User: The target is the Obg domain of the GTPase Obg from Wolbachia sp. subsp. Drosophila simulans: MGFIDEVKLCLKAGDGGDGCASFRREKFVEFGGPNGGNGGKGGNIVFISDANLNTLLHFRYRRHIKADSGKNGAGRDRSGTAGKDVILKVPVGAQIIDEESEEIIVDLDKPGMEFQVAQGGKGGLGNTNFKSSTNKAPRHFTYGQPGEEKHVLLKLKVL

The starting design is a 64-residue minibinder: LAEIVREMRSLLEKSQAQLAAAIADGLSEEAVQQFRDDVAMFRRRYAELVARKLRQEAREERRQ

Where do they meet?

Expert: Two binder helices and their connecting loop lie against a target loop running from H140 to P146. The target's F130 and N135 flank one end of the site, and its E100 forms salt bridges at the other. All structures and binding effects here are computed predictions, not experimental measurements.

User: What happens with L27→R as the first step?

Expert: In the binder's loop, L27 rests against the target's F130, N135 and H140. Predicted affinity is far lower with arginine, and no reliable placement of the binder emerges. A long, charged side chain probably suits this partly aromatic patch poorly.

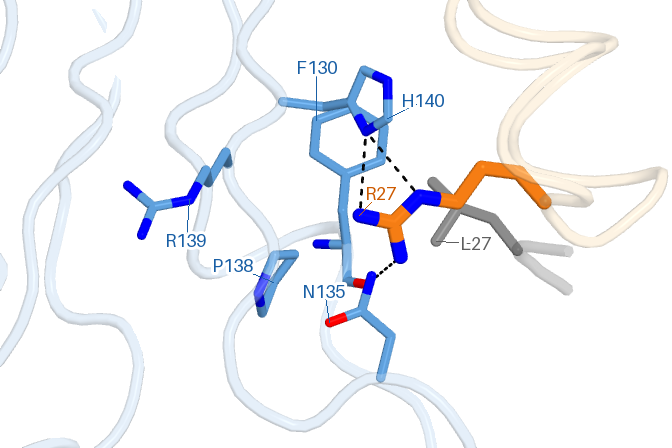
L27→R near target F130, N135 and H140, with the old side chain gray, the new one orange and target residues blue. These views use one predicted model apiece and draw its polar contacts as dashes; the text follows the consensus of the predictions, so the two can differ.

User: And Q18→P?

Expert: Q18, in the binder's first helix, touches target F141 and hydrogen-bonds to its backbone. The mutation ranks worse, and the binding geometry becomes uncertain. Proline cannot donate that hydrogen bond and may also distort the helix.

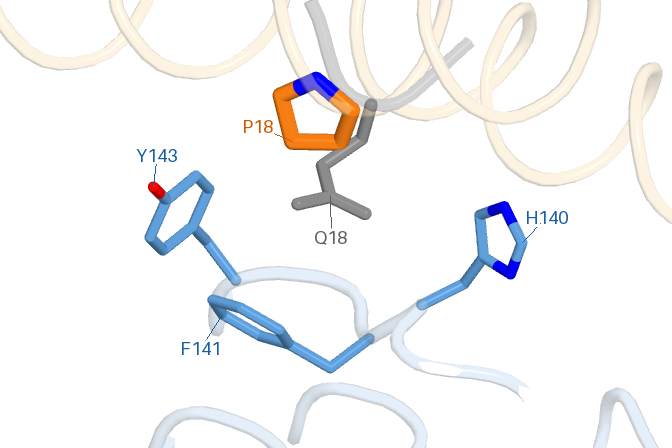
Q18→P beside target H140, F141 and Y143.

User: What does M41→F do?

Expert: M41, in the binder's second helix, lies against target Q145. Computed binding goes up, making this the new baseline. Phenylalanine reaches both Q145 and P146 of the target, although binder R59 loses its salt bridge to target E100. Aromatic rings often sit well against proline, which may help here.

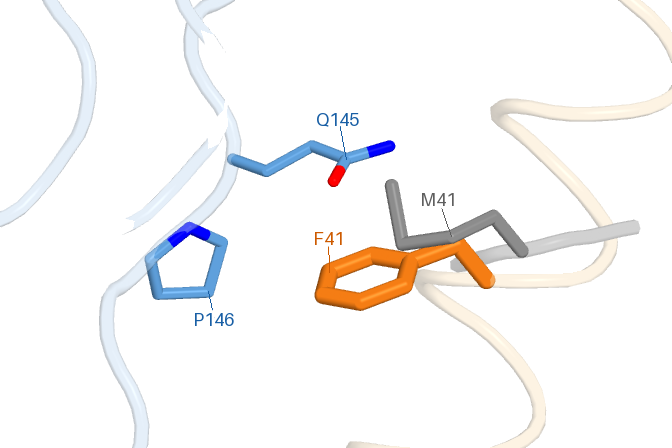
M41→F with target Q145 and P146.

User: What about its neighbor, with F42→R?

Expert: Binder F42 contacts target Q145 and P146. Arginine is computed to be unfavorable. It hydrogen-bonds to the backbone of target G144, but the ring's packing is gone, and binder D38 loses touch with target T142. The polar bond apparently cannot replace the nonpolar contact.

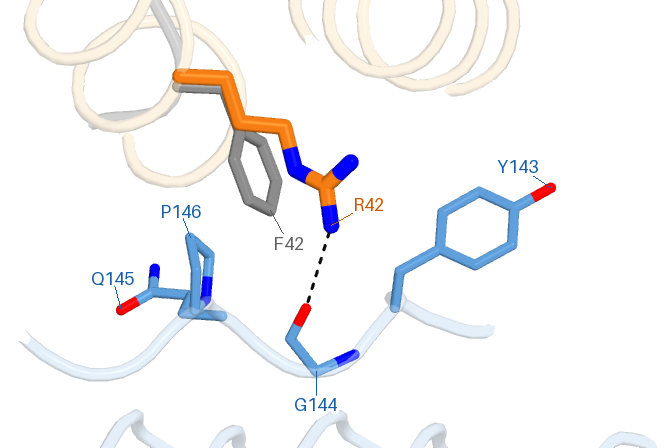
F42→R alongside target G144, Q145 and P146.

User: How does F35→H fare?

Expert: From the second helix, binder F35 nestles among target F130, H140, F141 and T142. Histidine is predicted to diminish binding. Of those partners it keeps only F130, suggesting that a smaller, more polar ring cannot fill the space.

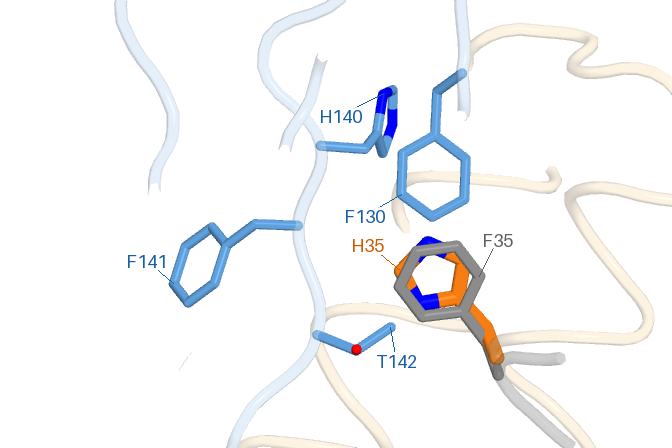
F35→H among target F130, H140, F141 and T142.

User: What comes of K14→F?

Expert: K14, on the binder's first helix, leans on target Y143. Predicted affinity is about the same, so lysine stays. The ring touches target F141 as well as Y143, but binder Q18 loses Y143 and binder F35 loses F141. The gain and losses may cancel.

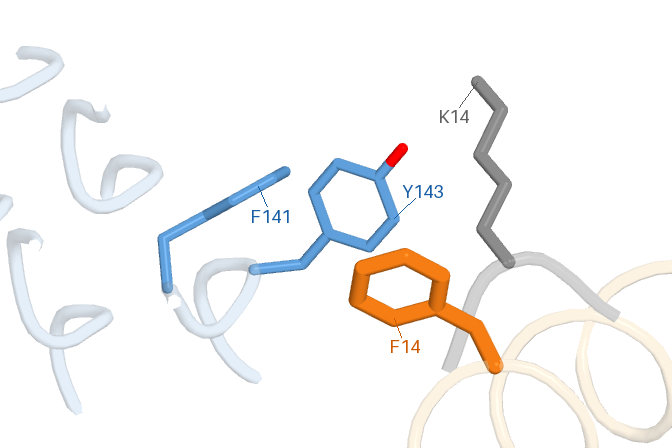
K14→F with target F141 and Y143.

User: And K14→Y?

Expert: This replaces the same lysine against target Y143. The variant ranks far worse than the baseline and has no dependable bound structure. Tyrosine differs from phenylalanine only by a hydroxyl, and the contacts do not explain so large a gap.

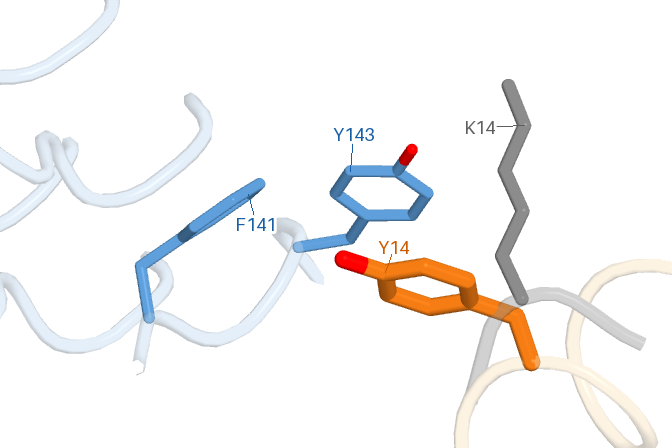
K14→Y with target F141 and Y143.

User: Back in the loop, what does L27→A do?

Expert: In the current baseline, binder L27 touches target H140. Computed binding goes down sharply with alanine, and the binder cannot be placed with confidence. A methyl group is probably too small to support this end of the interface.

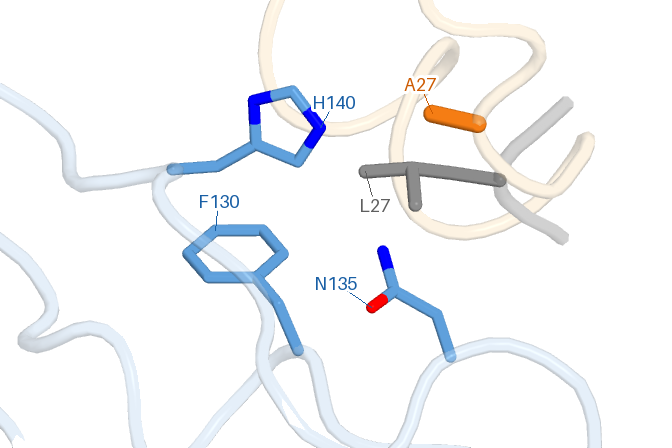
L27→A near target F130, N135 and H140.

User: How about A22→N?

Expert: A22, in the binder's first helix, only grazes target H140. Predicted affinity is much lower, with no trustworthy arrangement of the complex. Asparagine may crowd a tight spot or weaken the helix, since it favors helices less than alanine does.

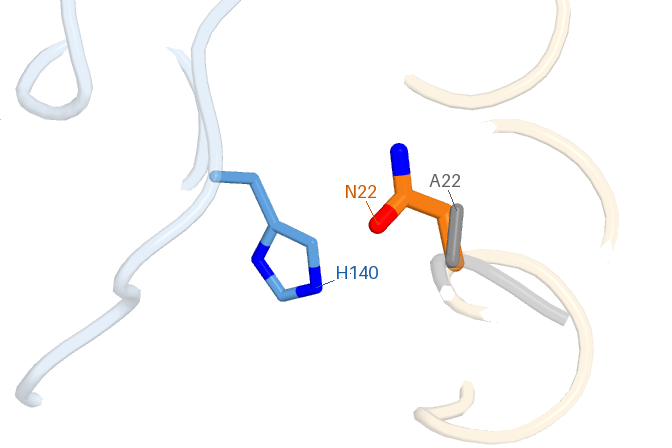
A22→N beside target H140.

User: What is the effect of R52→L?

Expert: R52, far along the binder's second helix, makes marginal contact with target E149 and H151. This step ranks worse. Leucine merely brushes target E100. Losing a positive charge near these glutamates could matter, though such faint contacts leave the cause unclear.

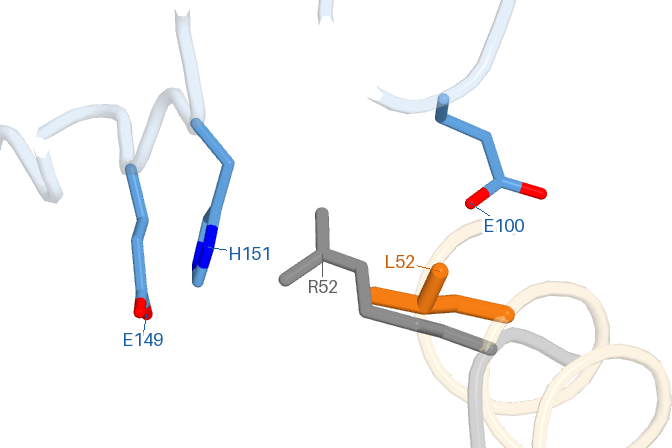
R52→L with target E100, E149 and H151.

User: What if L27→R is applied to this baseline?

Expert: It again removes the binder leucine next to target H140. The mutation is computed to be strongly unfavorable, as it is in the starting design, and the binding mode is unresolved. Phenylalanine at binder position 41 does not appear to make the loop any more tolerant.

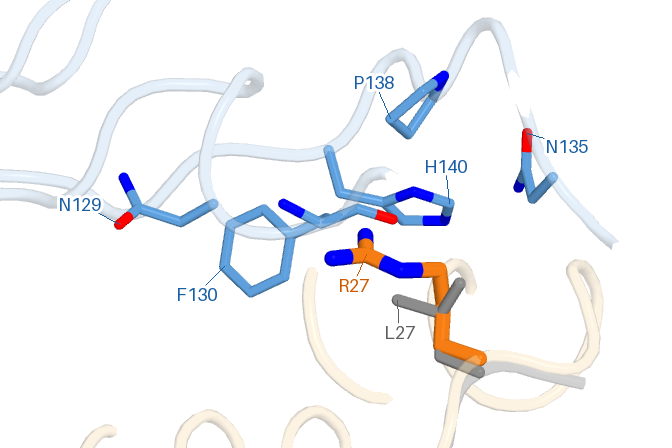
L27→R laid onto the earlier design's pose, near target F130, N135 and H140.

User: And Q18→I?

Expert: Binder Q18 now rests on target Y143 while still hydrogen-bonding to the F141 backbone. Isoleucine is predicted to diminish binding greatly. It touches both target residues but cannot form the bond. Together with the proline result, this suggests that glutamine's polar amide matters more than packing alone.

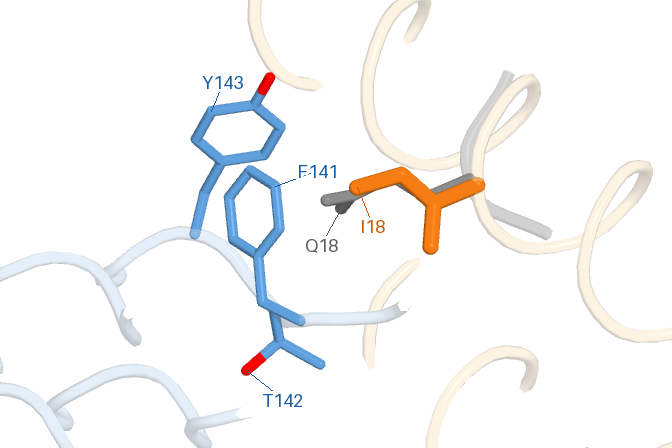
Q18→I beside target F141, T142 and Y143.

User: What happens with L11→M?

Expert: L11, in the binder's first helix, sits against target Y143. Predicted affinity is higher, and the mutation joins the baseline. Methionine keeps the same partner, while binder F42 loses contact with target Q145. The flexible, sulfur-containing chain may fit the tyrosine ring better, though no new contact accounts for the gain.

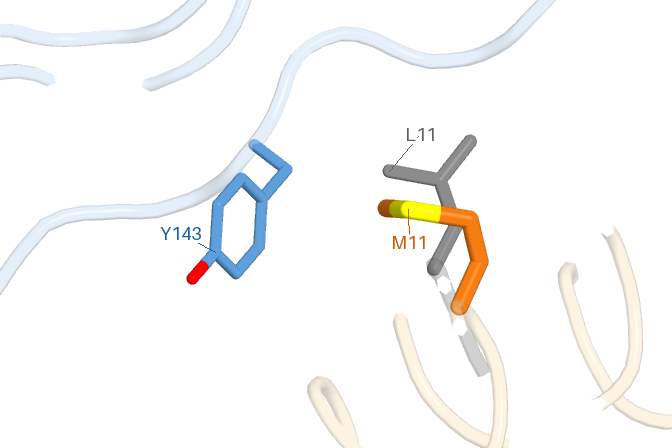
L11→M against target Y143.

User: How does D38→Q compare?

Expert: D38, in the binder's second helix, contacts target T142. Glutamine is predicted to boost binding and is carried forward. It retains T142 and adds a hydrogen bond to the backbone of target Y143. Its longer reach and ability to donate a hydrogen bond probably suit this loop better than aspartate's short, charged chain.

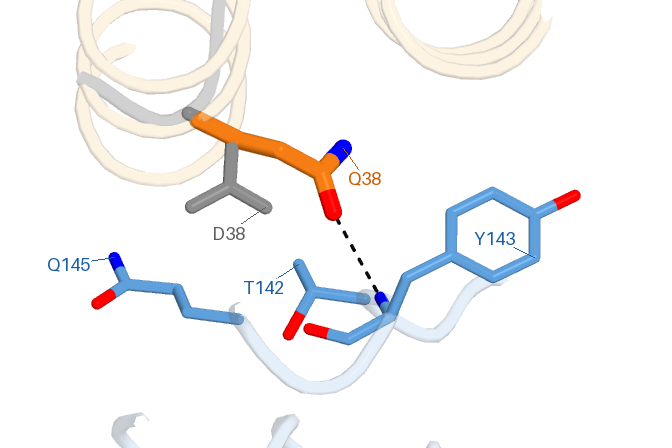
D38→Q with target T142, Y143 and Q145.

User: What about L27→Y?

Expert: Binder L27 still lies against target H140. Computed binding goes down. Tyrosine spreads over target F130, N135, P138 and H140 and hydrogen-bonds to the R139 and H140 backbone, but binder D25 no longer packs against H140. The bulkier ring may disturb the local fit, so a wider footprint need not rank better.

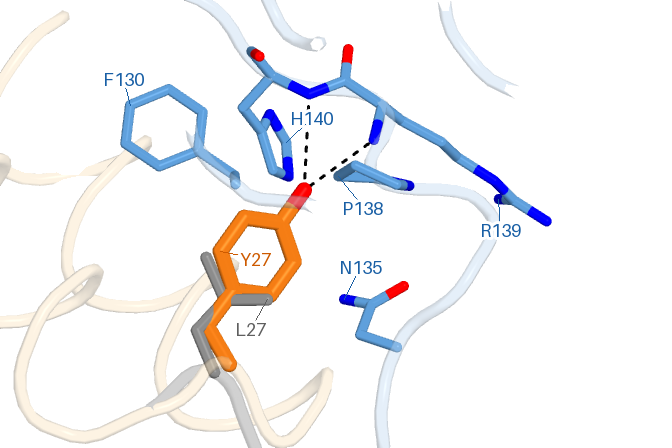
L27→Y among target F130, N135, P138, R139 and H140.

User: And M8→L?

Expert: M8, early in the binder's first helix, touches target P146. The variant ranks about level with the baseline, which keeps methionine. Leucine has no consistent target contact, and binder R55 stops packing against target E100. Those contacts seem to contribute little.

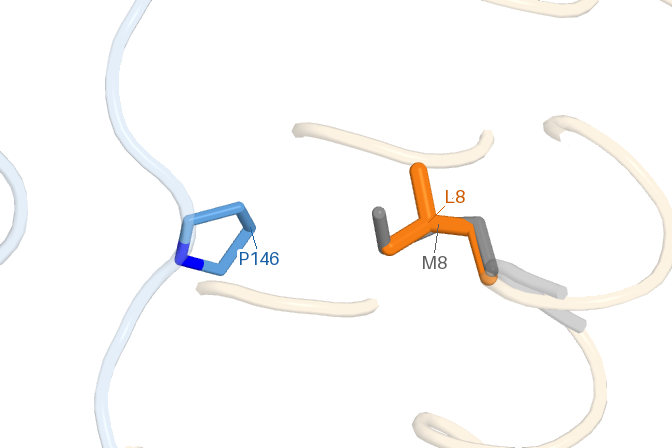
M8→L near target P146.

User: What does F42→G do?

Expert: Binder F42 now rests on target P146 alone. Predicted affinity is far lower. Glycine makes no lasting target contact. At target E100, binder R52 gains a salt bridge, while R59 loses the one it has in this baseline and R55 loses its packing. Removing the ring likely leaves a gap, and glycine may loosen the helix.

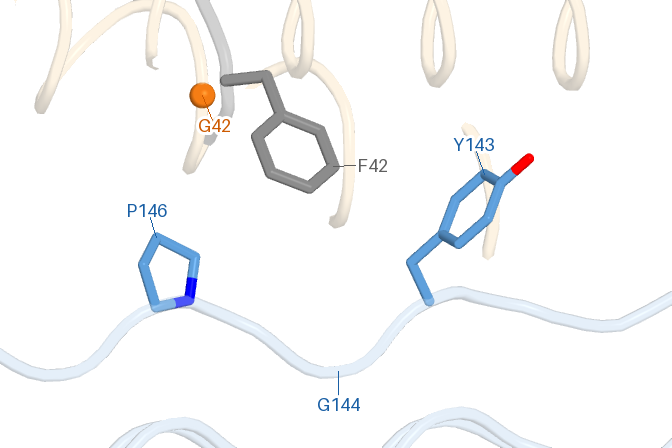
F42→G beside target Y143, G144 and P146.

User: What if F41→M restores the original residue?

Expert: Binder F41 covers target Q145 and P146. Computed binding is essentially unchanged, so phenylalanine stays. Methionine now reaches both residues too, while target E100 loses its packing with binder R55 and its salt bridge with R59. The ring's earlier advantage may depend on the surrounding sequence.

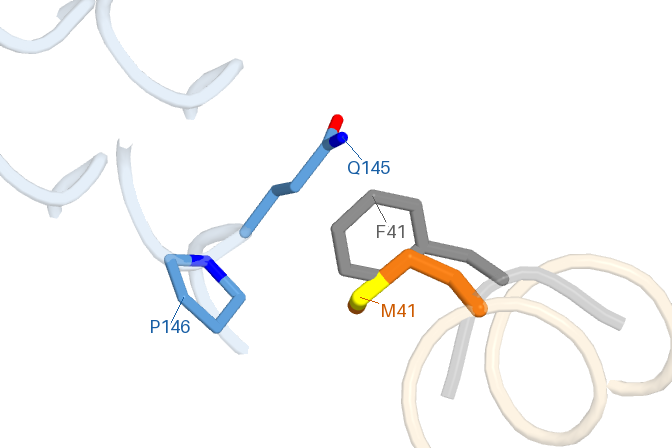
F41→M with target Q145 and P146.

User: How does Q34→E fare?

Expert: Q34, in the binder's second helix, touches target L125. Predicted affinity holds about steady, and the baseline is retained. Glutamate makes the same contact, suggesting that this spot is fairly indifferent to the added negative charge.

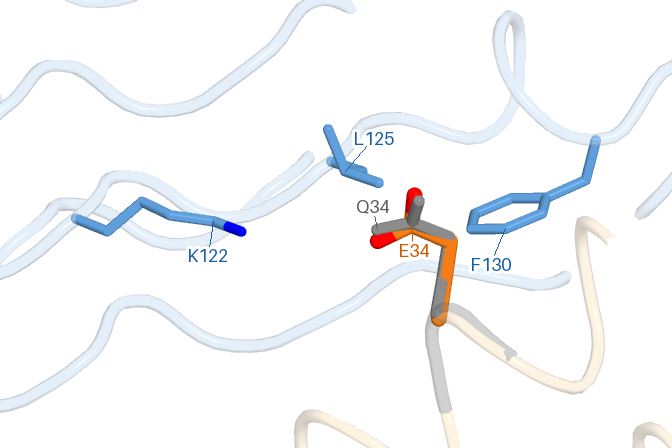
Q34→E near target K122, L125 and F130.

User: Which design is best overall?

Expert: The one carrying L11→M + D38→Q + M41→F. It ranks far better than the start and has a confidently predicted interface.

Its sequence is: LAEIVREMRSMLEKSQAQLAAAIADGLSEEAVQQFRDQVAFFRRRYAELVARKLRQEAREERRQ

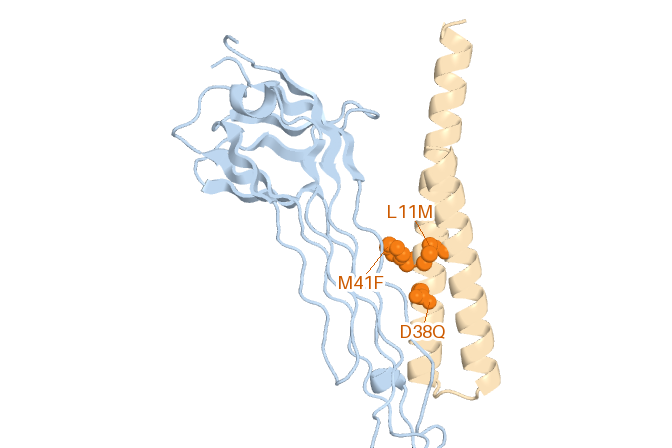
The whole final complex, with the target pale blue, the binder pale orange and the side chains of L11→M + D38→Q + M41→F as orange spheres.

User: What does this target want from a binder?

Expert: The predictions favor nonpolar packing along the target's H140 to P146 loop, combined with hydrogen bonds to its backbone. Binder Q18 and Q38 supply such bonds to target F141 and Y143. Binder R45 also bonds to the backbone, at target P146 and G147, but no step tests it.

For packing, they favor binder F35 between target F130 and the loop, binder F42 on target P146, binder M11 on target Y143, and a medium-sized leucine at binder position 27 beside target H140. Alanine at binder position 22 and arginine at 52 each outrank the one alternative tried. In the best design, binder position 41 accepts phenylalanine or methionine, 8 accepts methionine or leucine, and 34 accepts glutamine or glutamate.

On the binder, the predictions argue against arginine, alanine or tyrosine at 27, proline or isoleucine at 18, histidine at 35, and arginine or glycine at 42. They also disfavor asparagine at 22, leucine at 52 and tyrosine at 14, even though phenylalanine is tolerated there.